# Refining a minibinder against an Actinomycetes GNAT protein

The starting design is a 78-residue minibinder that lays a strand and a helix against an acetyltransferase (GNAT) domain-containing protein from Actinomycetes.

Target sequence: MTTHVEDATIADAEELTRIVRTSSAYDGHYRVMVAELGIDADYLAEHLVRVARDGDGRPLGFHTVIVPGRGAEDEGELDYMFVDDAAQGRGLGRLLITDACRQARARGLRRLHVVSHPPSEGFYLSVGARRVGTVPPAGEITWSRPHLAFEL

Starting design: MSAYEREVALAMLVAEAALEELERTGDSEFTITVRFQGEERRYRVRAAYRKDGSLWALYIYDADTGDMVVLWIAEYPR

A model of the two together, with the target as the first chain:
Amino acid sequence: MTTHVEDATIADAEELTRIVRTSSAYDGHYRVMVAELGIDADYLAEHLVRVARDGDGRPLGFHTVIVPGRGAEDEGELDYMFVDDAAQGRGLGRLLITDACRQARARGLRRLHVVSHPPSEGFYLSVGARRVGTVPPAGEITWSRPHLAFEL
Amino acid sequence: MSAYEREVALAMLVAEAALEELERTGDSEFTITVRFQGEERRYRVRAAYRKDGSLWALYIYDADTGDMVVLWIAEYPR
Repeated sequence: MTTHVEDATIADAEELTRIVRTSSAYDGHYRVMVAELGIDADYLAEHLVRVARDGDGRPLGFHTVIVPGRGAEDEGELDYMFVDDAAQGRGLGRLLITDACRQARARGLRRLHVVSHPPSEGFYLSVGARRVGTVPPAGEITWSRPHLAFEL
Repeated sequence: MSAYEREVALAMLVAEAALEELERTGDSEFTITVRFQGEERRYRVRAAYRKDGSLWALYIYDADTGDMVVLWIAEYPR
């Protein structure tokens, strides 16, 4: 078994932050979305952070879940969802989403919300999300974003 | 105008109207009516706040179907 998903620890914070800030998914005008994002001790203490690792223990990607997210009290939100550029093409996105939904379900949540990076909408739909609405432009974000949800 | 462009335009108009009503009344839950392309549409709005009391988001539902149709987000990091 060479890839597994488990809870992140503070030792992962720098590498998870690097994965986010260097993601080619946000190249170009999307860069503003991730340039100052990251994972720190406060975030780890407050939220669910799950990491996929290779056999050597290296983080390959991660997801995070906020409870309650942008929904009702029994709903959560997928906040981060990133796969390291070097680990793309290995089905890690589906692995991470499967884990996120399992973790949310185990916590009694009936729905997991996603505000999707626009180029990622197709991926989320392919792994079972449904479009539920639109996030209009605001502030520095001059584009709309899909609002998606997983029914759990 | 495409269906997508119309959806976005409506979402922007609805969010602006919701923010204006929130500012006017200070109520965290209310309804609004918006006129778009010759039709009136009714929405239910619920404001969400961070622990420090600042506005985080507006959840906006079609008043007839109850479906969430617009999510407005205050653009703070996290």

Binder strand 4 pairs with a target strand through backbone hydrogen bonds from V69 and L71 to target T134. Alongside it, helix 1 supplies a salt bridge from E7 to target R131 and a hydrogen bond from Y4 to target S144. Binder W56, Y59, L71 and I73 gather around R70, in a target loop.

The structures and binding effects described here, however plausible, are computed rather than measured. Each variant is made from and compared with the incumbent, the best design so far.

## 1. R42T

Predicted binding is essentially unchanged by R42T. Neither arginine nor threonine at this strand 2 position keeps a contact with the target, so the charge appears dispensable. The starting design remains the incumbent.

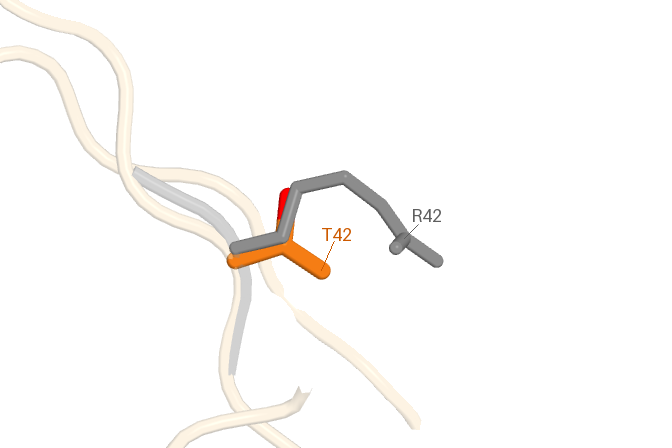
R42T is shown with the old side chain gray and the new one orange; target residues, blue in other close-ups, are too distant to appear. Here and below, any dashes link polar atoms that lie close in one sampled model; only those that persist from model to model count as bonds in the text.

## 2. Y4F, E7I, L71V

Together, Y4F, E7I and L71V are predicted to destabilize the complex and are dropped. The helix mutations remove the hydroxyl that bonds to target S144 and the carboxylate that engages target R131 and T134. L71V shortens a strand 4 side chain lying against target R70 and V135. The variant cannot be placed reliably, and any of these changes could be responsible.

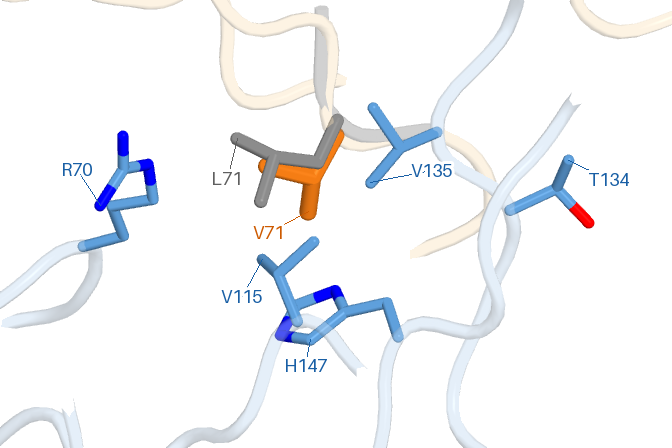
L71V is overlaid on the incumbent's pose, near target R70, T134 and V135.

## 3. A11K, M12I, W56E

With A11K, M12I and W56E, predicted binding is reduced, so the incumbent stays. In it, helix residues A11 and M12 rest against target T134 and P137, and W56 in strand 3 against target R70. The variant's position is uncertain. Lysine may crowd the helix face, or glutamate may poorly replace a broad ring despite its charge complementing arginine.

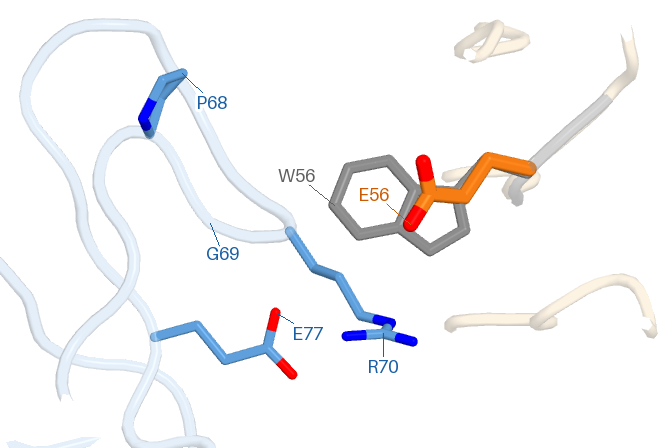
W56E is superimposed on the incumbent's pose, beside target P68, G69, R70 and E77.

## 4. L22F

L22F leaves predicted binding about the same and is not kept. This helix position has no lasting target contact with either residue, so the larger ring seems to have nothing to engage.

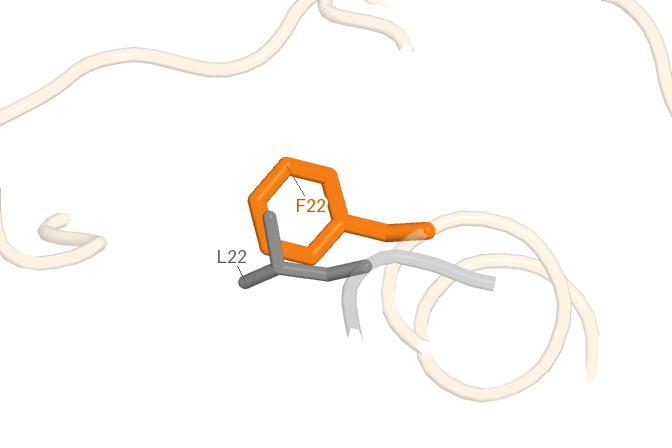
L22F appears with no target residue close enough to draw.

## 5. L71V

On its own, L71V reduces predicted binding and is discarded. Leucine contacts target R70 and V135 while its backbone bonds to T134; the variant has no dependable placement. Valine generally suits strands, but may lack the reach or shape needed here. This mutation could account for the loss in variant 2, leaving the effects of Y4F and E7I unresolved.

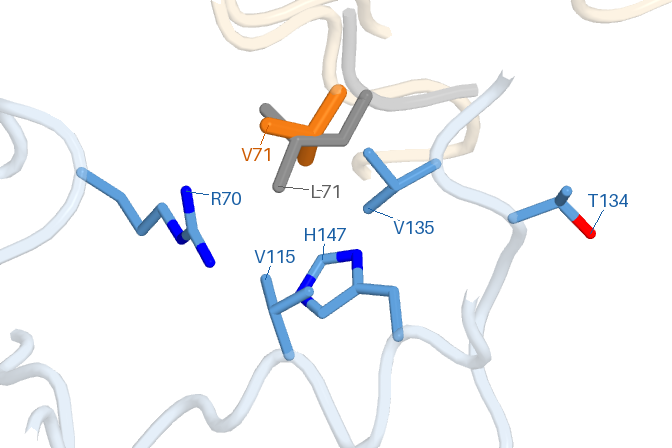
L71V is shown among target R70, V115, T134, V135 and H147.

## 6. A15K, Y59T, E75D

The combination of A15K, Y59T and E75D is predicted to destabilize the complex and is set aside. Helix residue A15 and loop residue E75 only graze target P136 and A138, respectively, whereas Y59 in strand 3 leans on target R70. Losing that ring or adding a bulky lysine could be costly, but no trustworthy arrangement emerges to distinguish the causes.

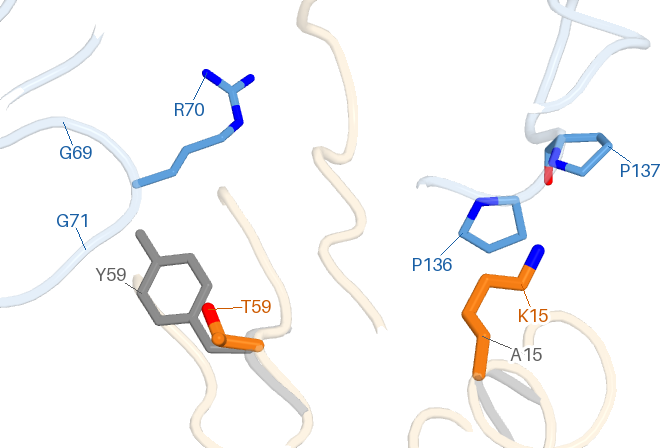
Y59T and A15K are laid onto the incumbent's pose, with target R70, G71, P136 and P137.

## 7. G66D

G66D makes no appreciable difference to predicted binding, and the incumbent stands. Neither residue in this binder loop holds a target contact. Elsewhere, binder Y59 gains hydrogen bonds to the backbone of target R70 and G71, while binder L71 loses contact with R70. These shifts may offset each other.

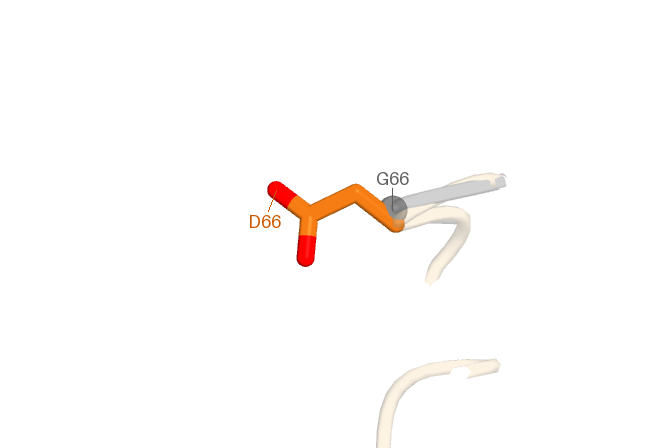
G66D is drawn without any nearby target residue.

## 8. Y59F

Predicted binding holds steady with Y59F, which is not adopted. Phenylalanine lies against target R70 as tyrosine does, suggesting that the hydroxyl contributes little in this background.

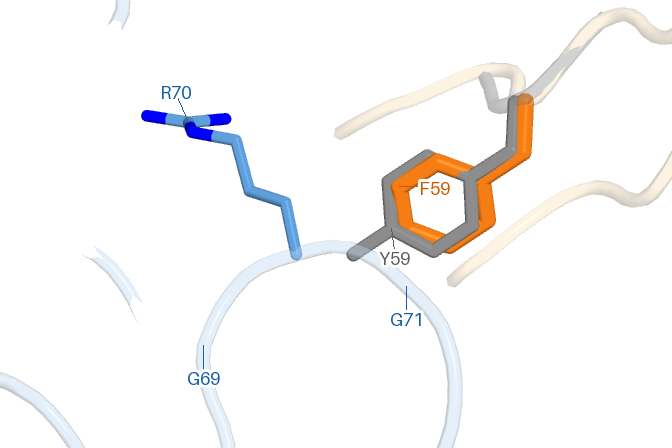
Y59F sits beside target G69, R70 and G71.

## 9. V70D, W72Y, R78M

Combining V70D, W72Y and R78M reduces predicted binding, and the set is rejected. In the incumbent, V70 covers target P136, its strand 4 neighbor W72 brushes P136 and A138, and terminal R78 meets target Y43. The variant's binding mode is unclear. A carboxylate against the nonpolar proline ring is a plausible liability, though V70D is not tested alone.

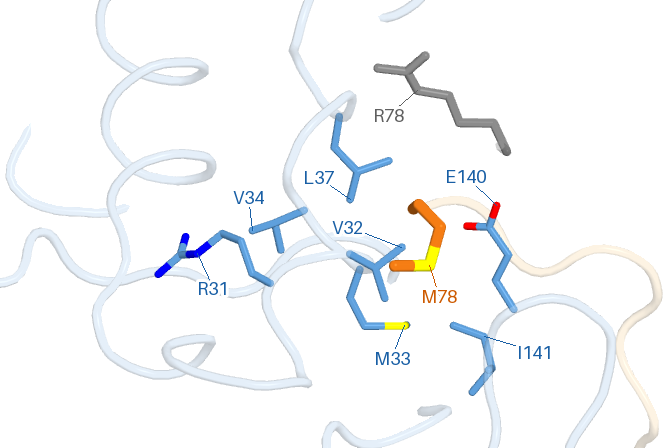
R78M is overlaid on the incumbent's pose, near target M33, L37, E140 and I141.

## 10. A74G

A74G is predicted to stabilize the complex, and this variant becomes the incumbent. Alanine, in the loop after strand 4, has no persistent target contact; glycine lightly touches target A138. So small a contact hardly explains the gain. Glycine's wider range of backbone angles may let the loop settle more comfortably.

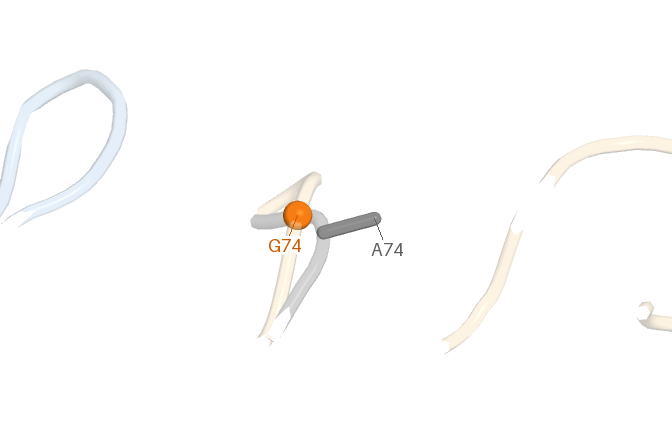
A74G is shown with no target residue within drawing range.

## 11. M68L

Predicted binding is sharply reduced by M68L, so methionine stays. It sits just before strand 4, against target H147, and the leucine variant cannot be positioned with confidence. A branched, less flexible side chain may fit poorly with the surrounding residues of this particular design.

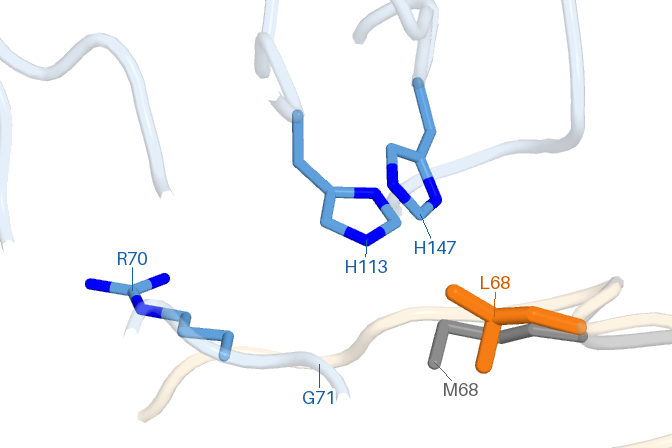
M68L is superimposed on the incumbent's pose, with target R70, G71, H113 and H147.

## 12. V70L

V70L is predicted to destabilize the complex strongly and is dropped. Valine rests on target P136, while leucine yields no reliable arrangement. Both are hydrophobic, so valine's compact shape or its preference for strand geometry probably matters.

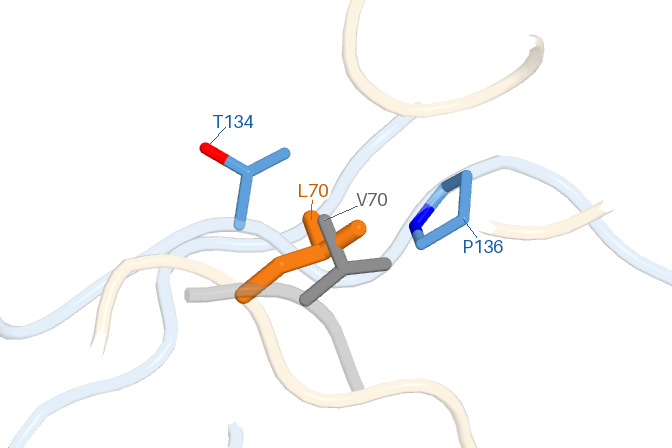
V70L appears next to target T134 and P136.

## 13. W72Y

With W72Y, predicted binding is greatly improved, and the mutation joins A74G in the incumbent. Tyrosine keeps the contact with target A138. The changes come elsewhere: binder W56 reaches target I66 and binder A57 meets target R70, although binder R50 also brings a like charge near R70. The smaller ring may let the sheet seat more closely. Variant 9 also contains W72Y, showing how a useful mutation can go unnoticed in a combination.

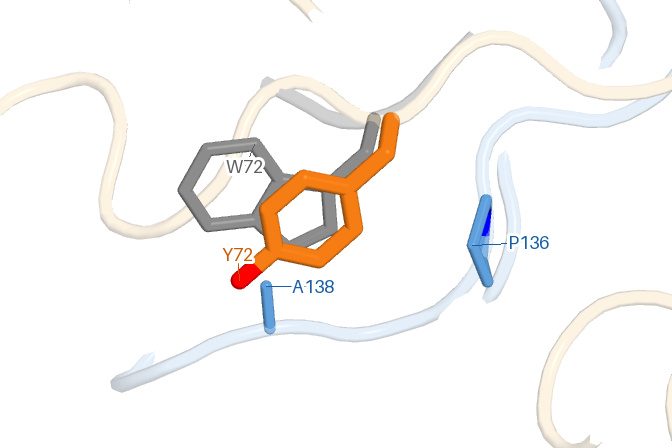
W72Y is shown with target P136 and A138.

## 14. V69I

V69I greatly reduces predicted binding and is not kept. Valine's backbone bonds to target T134 in the strand pairing. Isoleucine could make the same bond, yet the variant has no well-defined placement. Its extra methyl group may disturb the pairing, though the contacts do not establish this.

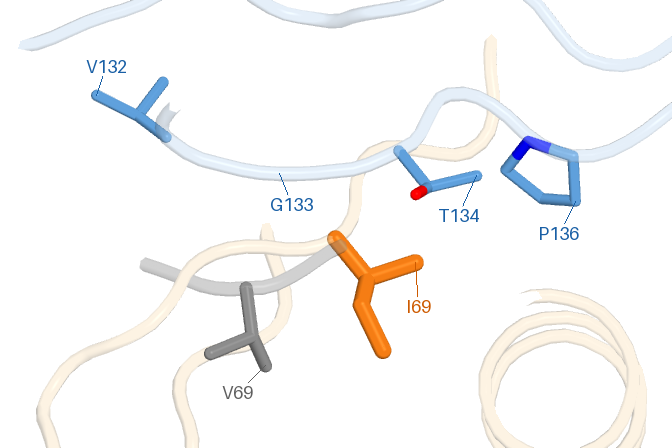
V69I is laid onto the incumbent's pose, beside target V132, G133, T134 and P136.

## 15. L71I

A large drop in predicted binding follows L71I, leaving the incumbent in place. Leucine now nestles among target R70, V135 and H147 and bonds through its backbone to T134; the variant's position is uncertain. Since valine also fares poorly, branching close to the backbone seems ill-suited here, even at leucine's size.

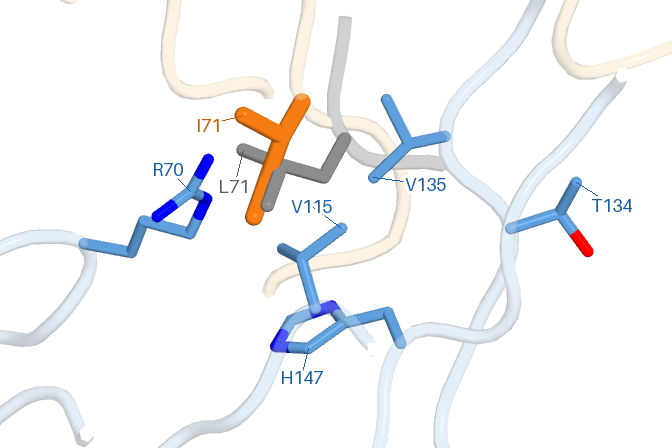
L71I lies among target R70, V115, T134, V135 and H147.

## 16. E75P

E75P is predicted to destabilize the complex severely and is rejected. Proline retains this loop position's contact with target G139 and adds A138. However, binder W56 loses target I66, and binder A57 and R50 move away from target R70, reversing the shifts seen with W72Y. A stiffer loop may change how the whole sheet sits.

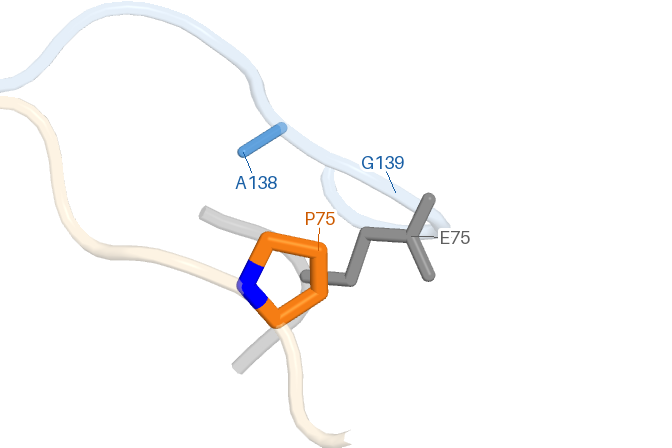
E75P is drawn beside target A138 and G139.

## 17. V70M, I73F, E75V

Predicted binding is much reduced by V70M, I73F and E75V, and none is carried forward. In the incumbent, V70 contacts target P136, I73 fits among target R70, V115 and V135, and E75 meets target G139. No convincing arrangement is found for the variant. Extra bulk at binder position 70 or 73 may cause crowding, but the effects cannot be separated.

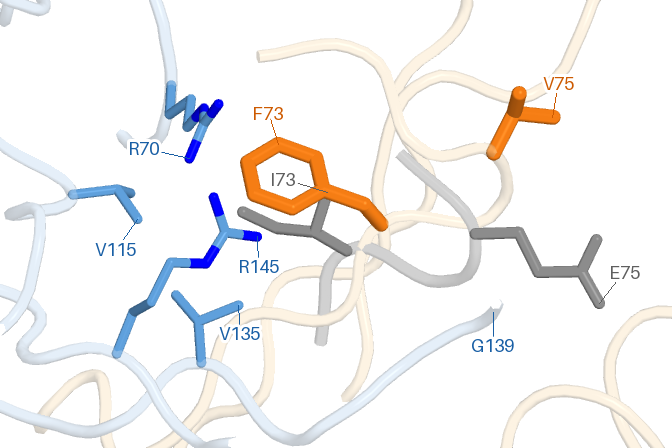
I73F and E75V appear with target R70, V115, V135, G139 and R145.

## 18. Y49F, Y59L, M68L

Y49F, Y59L and M68L together improve predicted binding, and all enter the incumbent. Position 49 in strand 2 has no stable target contact before or after. L59 stays against target R70 but gives up tyrosine's packing and hydrogen bond with target G71. L68 sits firmly against target H147, where methionine now only skims H147 and V132.

Binder R46 gains hydrogen bonds to the backbone of target R70 and G71, binder K51 gains a salt bridge to target E46, and binder R50 no longer lies close to R70. These changes may outweigh the loss of the hydrogen bond from binder E7 and the contact from binder A11 to target T134. No single mutation can be credited, but the contrast with variant 11 suggests that M68L depends on its background.

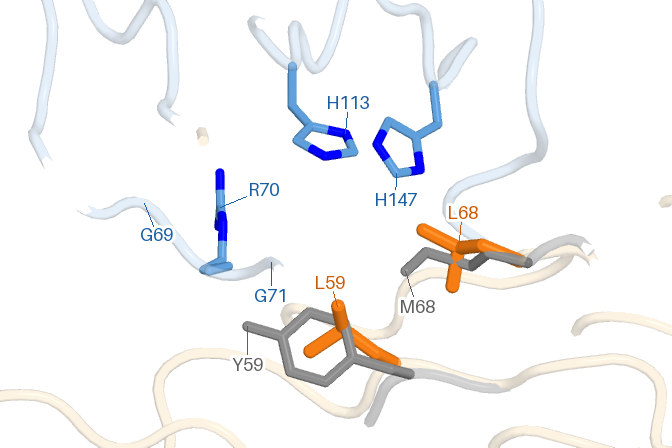
Y59L and M68L are shown near target R70, G71, H113 and H147.

## 19. G74A

The reversion G74A is predicted to destabilize the complex greatly, so glycine stays. Its light touches with target A138, I141 and R145 disappear, and binder V8, I73 and E75 lose target P137, R145 and G139, respectively. New contacts from binder E7, Y72 and I73 to target T134, A138 and R70 evidently do not compensate. As in variant 10, the loop appears to benefit from glycine's flexibility or small size.

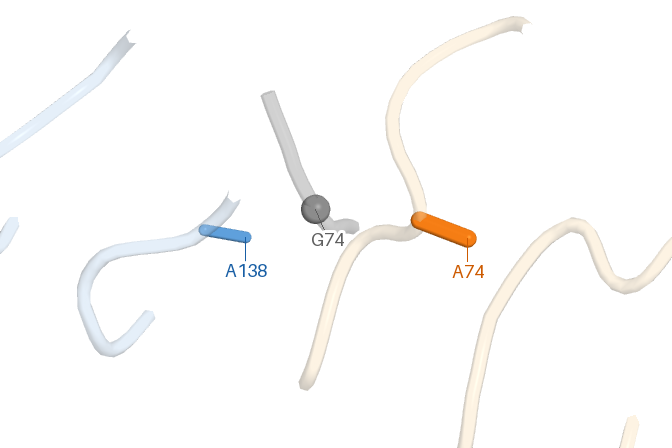
G74A is shown beside target A138.

## The final design

The best design is variant 18, carrying Y49F, Y59L, M68L, W72Y and A74G. Its predicted binding is greatly improved over the start, and its interface is modelled with confidence.

Final sequence: MSAYEREVALAMLVAEAALEELERTGDSEFTITVRFQGEERRYRVRAAFRKDGSLWALLIYDADTGDLVVLYIGEYPR

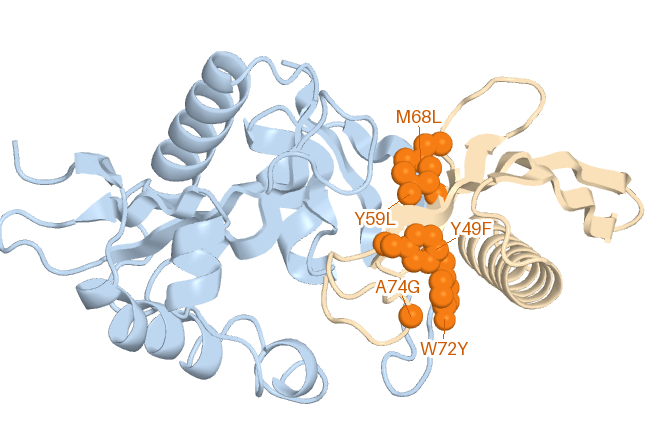
The final complex has the target in pale blue, the binder in pale orange and side chains that differ from the start as orange spheres.

## What this target wants from a binder

The predictions favor a binder strand paired with target T134 and lined with precisely shaped hydrophobic side chains: valine at 69 and 70, and leucine at 71 against target V135 and H147. They prefer tyrosine to tryptophan at 72 and glycine to alanine at 74, with I73 between them meeting target V115 and V135. In the final model the tail also engages, with the backbone of binder Y76 and P77 bonding to target R145 and binder R78 forming a salt bridge with target D79.

Around target R70, the favored surface is aromatic or aliphatic, supplied by binder W56, A57 and L59. Polar contacts from binder Y4, E7, R46 and K51 complete the modelled interface, though none is tested alone.

The predictions argue against enlarging binder positions 69 or 70, placing a β-branched residue at 71, or restricting the following loop with alanine at 74 or proline at 75. Isolated mutations away from the target offer little, whereas even conservative ones along the paired strand can greatly change predicted binding.